# Editing a nanobody against a Kyrpidia glutaredoxin domain

The binder, a nanobody, covered a largely nonpolar surface of loops and strands on a glutaredoxin domain-containing protein from Kyrpidia. All structures and binding outcomes here were computed, and none was measured.

Target sequence: MSYSVAVKDERPRVTLYTSSFCGKCRFAREFLNRLGIPFEEVPVYTPGVVEELLSRTGMMAAPTLRVGQDYVTGYDPGRFTLALIKNGWIEDKEDD

Starting design: QVQLQESGGGSVQAGGSLTLSCAASGYTFSGSMMGWFRQAPGKENEGVAAINLYIGEITYADSVKGRFTISRDNAKDTVYLRMNSLKPEDTAIYYCASFYDDEETGGLLFYWGQGTQVTVSS

A model of the two together, with the target as the first chain:
Amino acid sequence: MSYSVAVKDERPRVTLYTSSFCGKCRFAREFLNRLGIPFEEVPVYTPGVVEELLSRTGMMAAPTLRVGQDYVTGYDPGRFTLALIKNGWIEDKEDD
Amino acid sequence: QVQLQESGGGSVQAGGSLTLSCAASGYTFSGSMMGWFRQAPGKENEGVAAINLYIGEITYADSVKGRFTISRDNAKDTVYLRMNSLKPEDTAIYYCASFYDDEETGGLLFYWGQGTQVTVSS
């Protein structure tokens, strides 16, 4: 019997909500790319996304990072890192 | 709270012109930008033009440069988008937006209008 077992990535999906004219969105994008985190980029004002962001965060903000069920409004690399660690995307390293 | 009212949408033949306007009320934050975004069927929302209300700096999407002009009338708290040389691919719902940097959030906060339809037929 021959079969391929695809390694299912069980880590929660990563979505970066962005907008045109958003300078800090570039920093967020670069942060994720530098860490090699695959993510979907979605305009913040997209059908369905408006309702999602208002209900989950209370505001329409760009950038907003979603990792699984965790949301980080605004670009904050410390909070981005914590959300990624919590959701298994990067390791929580002990002090060197 | 900011309220935005768009007007000026409609149908026009390719090569025609339209001018959109957006009246703002309830405006309380200095440093705000105002601009236009559009949503075409089956495409992602994209920024079209924006103006910084402090310094007057203007930015356009590459796809509309030379054809669209954003301007403001501070006496009426109104921003305009003059759209010339319209093409069928300009067909979209156009949204006025007011947005500003929020220090606590660390990003842009947005307020959006209801949108106005622009249809360009060939």
């Amino acid at each position: 019997m021959s079969y391929s077992v695809a390694v299912k990535d069980e880590r929660p999906r990563v979505t970066l909500y962005t907008s045109s004219f958003c300078g800090k969105c570039r920093f967020a994008r670069e942060f994720l790319n530098r860490l090699g985190i695959p993510f979907e980029e979605v305009p913040v004002y997209t059908p369905g996304v408006v309702e999602e962001l208002l209900s989950r965060t209370g505001m329409m903000a760009a950038p907003t990072l979603r990792v699984g069920q965790d949301y980080v409004t605004g670009y904050d690399p410390g909070r981005f890192t914590l959300a990624l660690i919590k959701n298994g995307w990067i390791e929580d390293k002990e002090d060197d | 709270q900011v309220q935005l009212q768009e007007s000026g949408g409609g149908s026009v033949q390719a090569g025609g012109s339209l001018t959109l306007s957006c009246a703002a009320s309830g405006y309380t934050f200095s440093g705000s930008m105002m601009g236009w975004f559009r949503q075409a069927p089956g495409k992602e929302n994209e920024g079209v033009a924006a103006i910084n209300l402090y310094i007057g700096e203007i930015t356009y999407a590459d796809s509309v440069k030379g054809r669209f002009t954003i301007s403001r009338d501070n006496a009426k708290d109104t921003v305009y988008l003059r759209m010339n040389s319209l093409k069928p691919e300009d067909t979209a719902i156009y949204y006025c937006a007011s947005f500003y940097d929020d220090e606590e959030t660390g990003g842009l906060l947005f307020y959006w209008g209801q949108g106005t339809q622009v249809t360009v037929s060939s």

Positions are numbered sequentially along each chain, without an antibody numbering scheme. At the start, the binder's F37, A50, T59 and F99 surrounded the target's F21, while its framework residues N45, Y95 and W112 lay against the target's Y45. The binder's CDR3 loop made backbone hydrogen bonds to the target's M60, A62 and Y75. Each variant was built on, and compared with, the best design so far, called the working design.

1. L to V at position 109, in CDR3, gave a predicted gain in affinity. Leucine had rested against the target's M59 and A61, whereas valine only grazed M59, M60 and A61. Lighter contact does not itself explain a gain, though a β-branched residue may have favored an extended backbone here. V109 entered the working design.

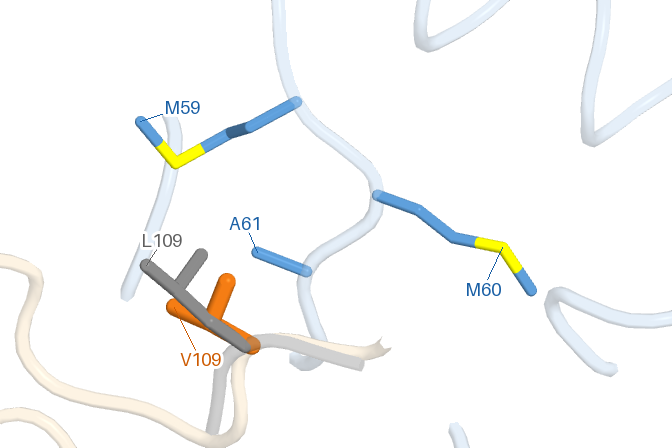
L to V at position 109 beside the target's M59, M60 and A61, with the old side chain gray, the new one orange and target residues blue. The close-ups each come from a single predicted structure, whose polar contacts are dashed; a bond that most other predictions lack is treated as absent in the text.

2. F to V at position 110, in CDR3, had a strongly unfavorable computed effect on binding. The ring had contacted the target's S19, M60, A61 and A62, and the backbone had hydrogen-bonded to M60. The variant could not be placed reliably, so its contacts were unknown, but valine was plausibly too small to fill this site. F110 stayed.

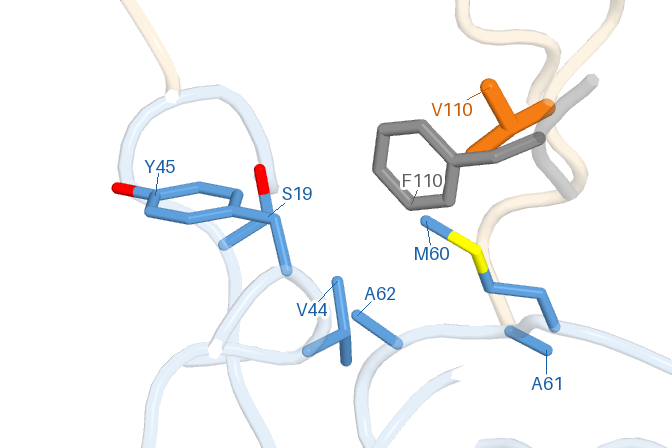
F to V at position 110, with the target's S19, V44, Y45, M60, A61 and A62.

3. With D to Q at position 101, in CDR3, predicted binding deteriorated sharply. Both side chains only brushed the target's K24, and the backbone hydrogen bond from binder G106 to target Y75 disappeared. Aspartate's negative charge may have complemented the lysine or helped shape the loop. The edit was dropped.

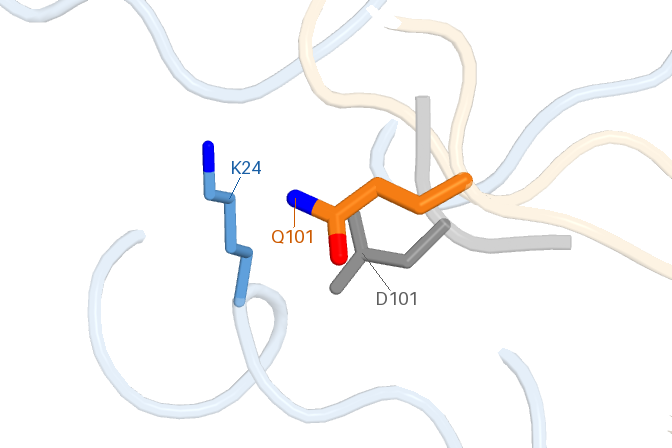
D to Q at position 101, with the target's K24.

4. G to I at position 107, in CDR3, greatly reduced modelled affinity. Glycine had sat lightly against the target's K24, A62, P63 and G74. Isoleucine pressed on A61, T73 and G74, and binder G106 lost its bond to target Y75. The bulky branched side chain probably crowded the loop, and it was not kept.

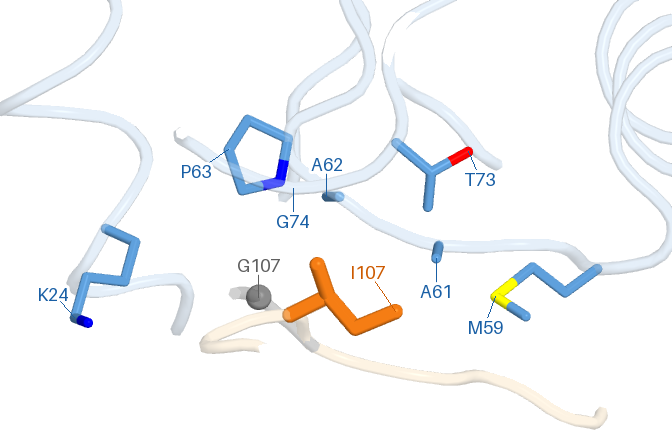
G to I at position 107, with target residues including A61, T73 and G74.

5. The variant with M to H at position 33, in CDR1, was predicted to grip the target about as tightly. Neither residue made a lasting contact with the target, so the added polarity had no evident partner. M33 remained.

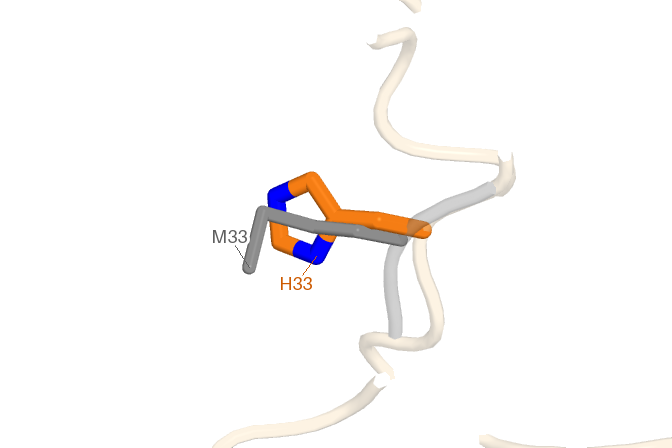
M to H at position 33, with no target residue near enough to be drawn.

6. Relative to the working design, D to N at position 101 made the computed interaction weaker. The faint contact with the target's K24 vanished, binder G106 lost its bond to target Y75, and binder T105 picked up target M59. Asparagine is nearly aspartate's shape, so the losses with both amides suggested that the charge mattered. D101 was retained.

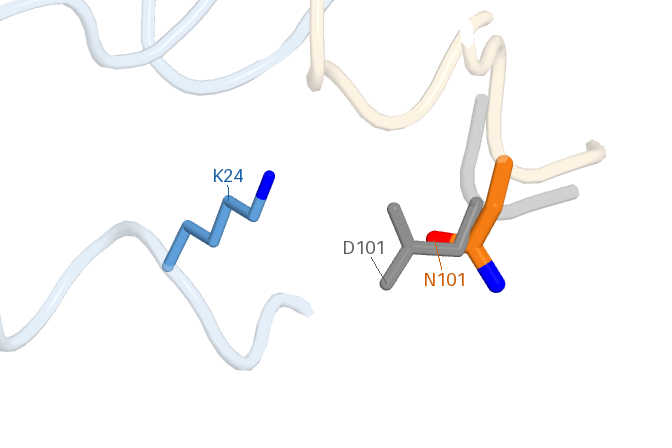
D to N at position 101, with the target's K24.

7. F to L at position 99, in CDR3, brought a large predicted loss in affinity. Phenylalanine had lain against the target's F21, which leucine scarcely reached. An aliphatic side chain apparently could not replace the broad contact between two aromatic rings. The edit was discarded.

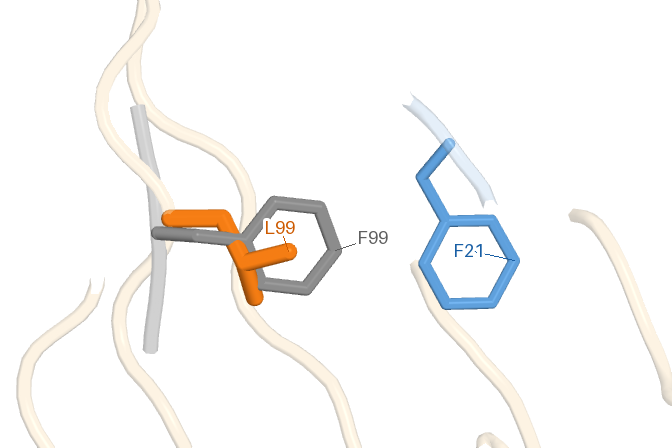
F to L at position 99, with the target's F21.

8. G to A at position 107 had a favorable computed effect on binding. Alanine kept glycine's light contacts with the target's A62, P63 and G74, left K24, and grazed A61 and T73. A methyl group may have filled a shallow space, or stiffened the loop, without isoleucine's crowding. Binder G106 again lost its bond to target Y75, so that loss alone was unlikely to explain the earlier declines. A107 joined V109 in the working design.

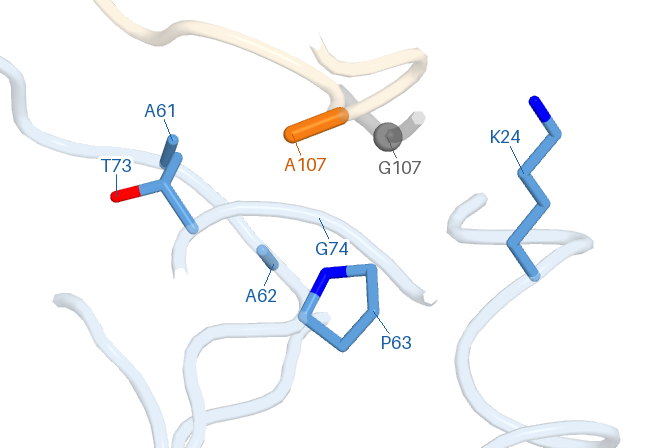
G to A at position 107, with the target's K24, A61, A62, P63, T73 and G74.

9. With G to N at position 106, in CDR3, predicted binding was essentially unchanged. Glycine had only skimmed the target's K24. Asparagine lay against K24 and hydrogen-bonded to it, and bonded to the Y75 backbone through both side chain and main chain. Binder T105 traded target T73 for M59. The new bonds may merely have repaid the cost of displacing water. G106 stayed.

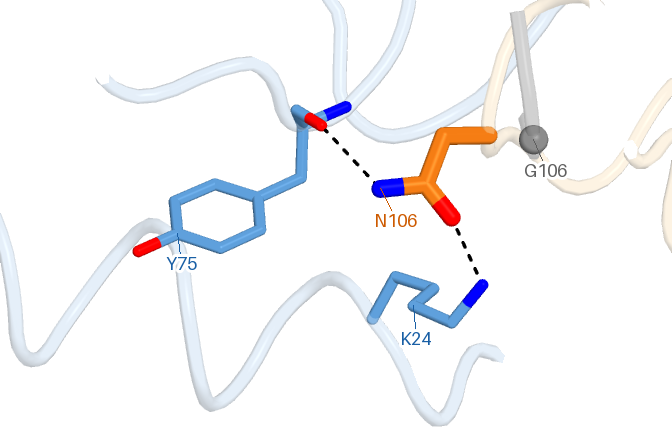
G to N at position 106, with the target's K24 and Y75.

10. E to R at position 103, in CDR3, was roughly neutral for modelled affinity. Neither side chain held a contact with the target, which probably explained why even a charge reversal mattered little. The edit was set aside.

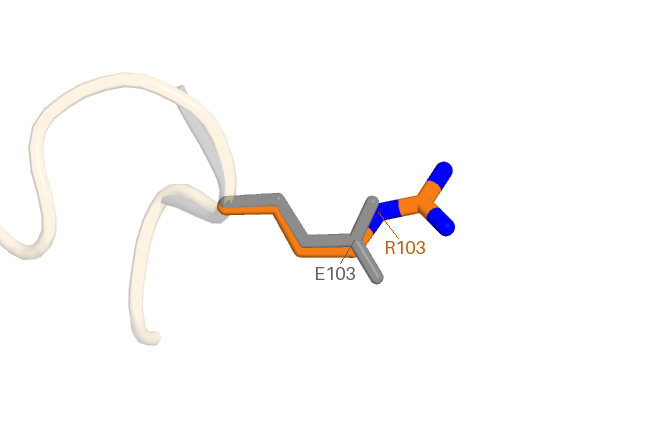
E to R at position 103, with no target residue within drawing range.

11. The variant with L to M at position 108, in CDR3, was expected to hold the target about as firmly. Methionine gave up leucine's contact with the target's C22 but kept the backbone hydrogen bond to A62. Binder G106 regained its bond to target Y75, while binder T105 left target T73. These changes may have offset one another. L108 remained.

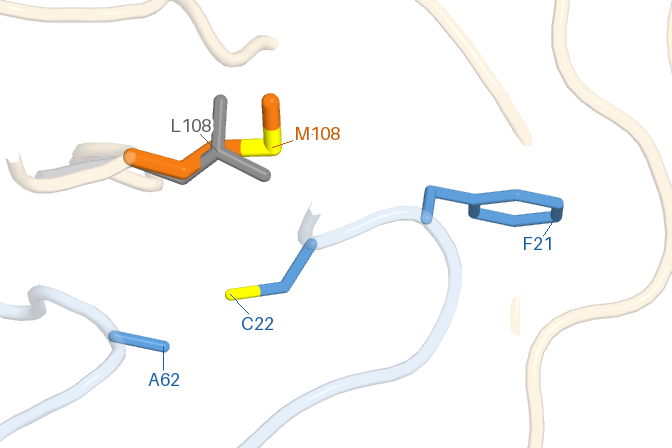
L to M at position 108, with the target's F21, C22 and A62.

12. F to L at position 99, now tried with A107 in place, made the computed interaction much weaker. Leucine kept no steady contact with the target, forfeiting F21. Binder F110 gained contacts with target A61 and A62, which evidently did not compensate. The edit was again dropped.

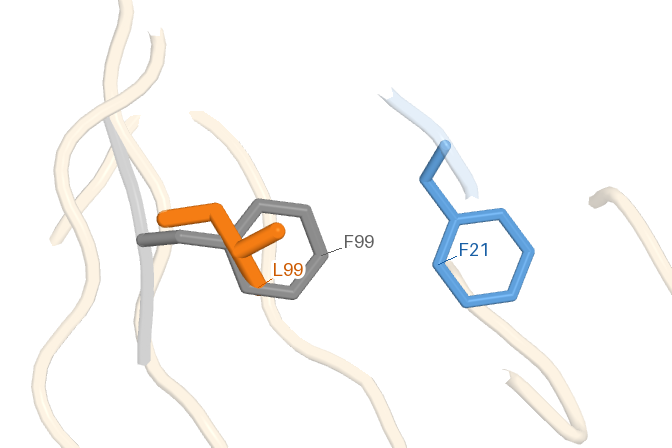
F to L at position 99, shown with the target's F21.

13. F to W at position 99 yielded a predicted gain in affinity. Tryptophan preserved the contact with the target's F21, and the backbone of binder G106 gained a hydrogen bond to target K24. Together with the leucine variants, this suggested that F21 suited a broad aromatic face. W99 joined A107 and V109 in the working design.

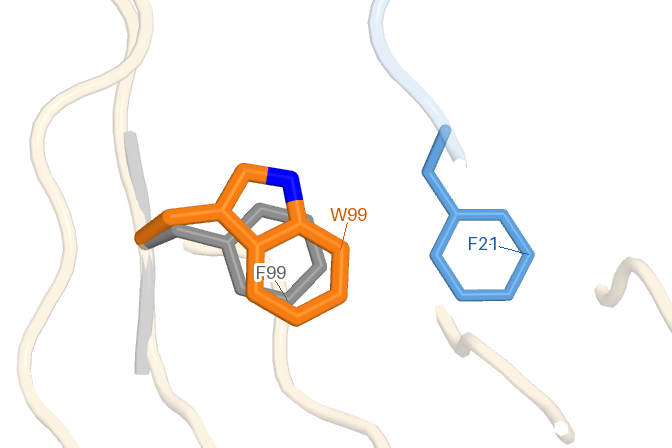
F to W at position 99, with the target's F21.

14. L to T at position 108 had no clear computed effect on binding. The smaller, polar side chain lost the target's C22, but the backbone bond to A62 held. Binder G106 swapped its bond to target K24 for one to Y75, and binder T105 and V109 released target T73 and M59, respectively. The C22 contact again appeared dispensable. The edit was not adopted.

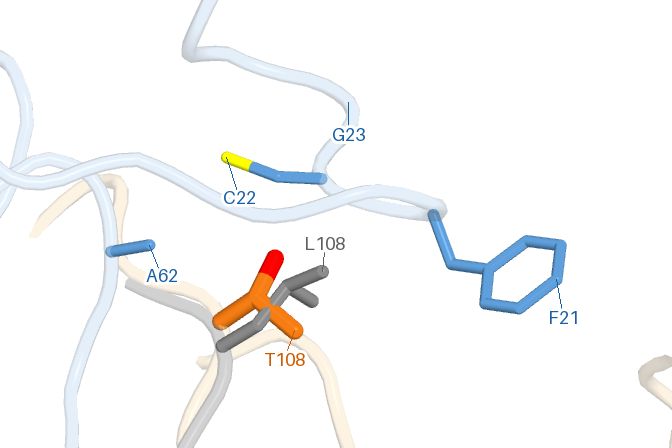
L to T at position 108, with the target's F21, C22, G23 and A62.

15. With A to Y at position 50, in CDR2, predicted binding fell steeply. Both residues contacted the target's F21, but binder T59 lost F21, binder E44 lost target P43, and binder G47 lost its backbone hydrogen bond to target S20. Binder L108 and F110 gained contacts with target F21 and M60, respectively. Tyrosine probably overfilled the pocket around F21 and shifted the binder. A50 stayed.

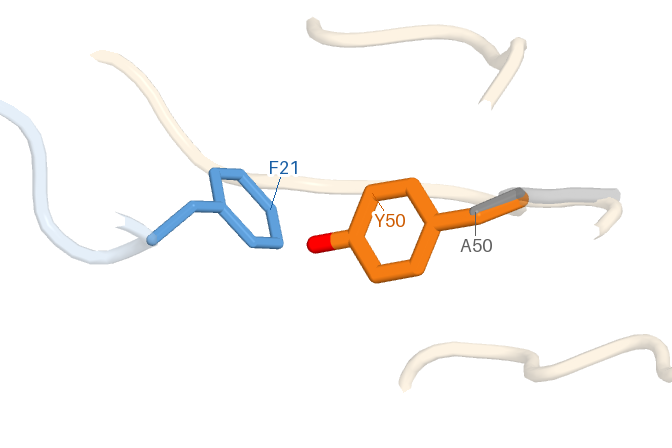
A to Y at position 50, with the target's F21 and the old binder laid onto the new pose.

16. L to M at position 108, now tried with W99 in place, reduced modelled affinity. Methionine kept the contact with the target's C22 and the backbone bond to A62, and also reached F21. These contacts did not explain the loss, but the same edit had been neutral before, so its effect may have depended on the residue at 99. L108 was retained.

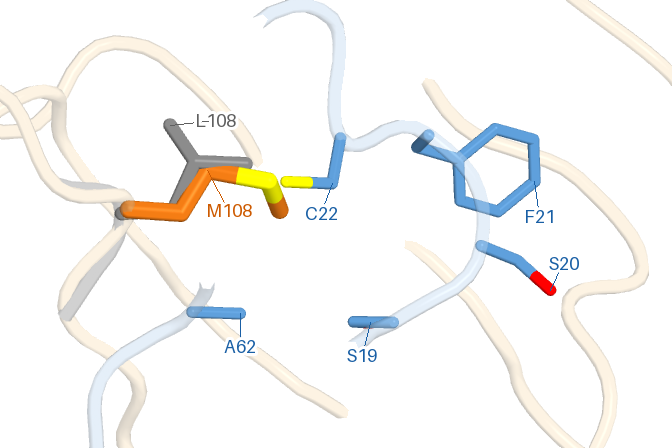
L to M at position 108, with the target's S19, S20, F21, C22 and A62.

The best design overall carried F to W at position 99, G to A at position 107 and L to V at position 109. It was predicted to bind far better than the starting design, with a confidently modelled interface.

Final design: QVQLQESGGGSVQAGGSLTLSCAASGYTFSGSMMGWFRQAPGKENEGVAAINLYIGEITYADSVKGRFTISRDNAKDTVYLRMNSLKPEDTAIYYCASWYDDEETGALVFYWGQGTQVTVSS

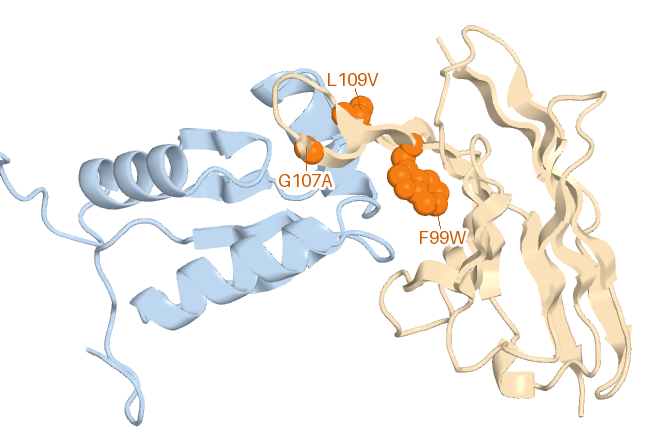
The final complex, with the target pale blue, the binder pale orange and side chains that differ from the start as orange spheres.

For this target, the predictions favored enclosing its F21 with a large aromatic at binder position 99, tryptophan over phenylalanine, and a small residue at 50. Along the target's M59 to A62, they favored phenylalanine at binder position 110, valine at 109 and alanine at 107, with backbone hydrogen bonds from 108 and 110. Leucine at 108 was never bettered, though threonine was tolerated. Aspartate at 101, near the target's K24, was preferred to either amide. The binder's framework contacts with the target's Y45 persisted but were not tested by edits.

The predictions argued against bulk at binder positions 50 and 107, smaller aliphatic residues at 99 and 110, neutralizing 101, and methionine at 108 alongside W99. Extra hydrogen bonds at 106, and the edits at 33 and 103 away from the contact surface, offered no predicted benefit.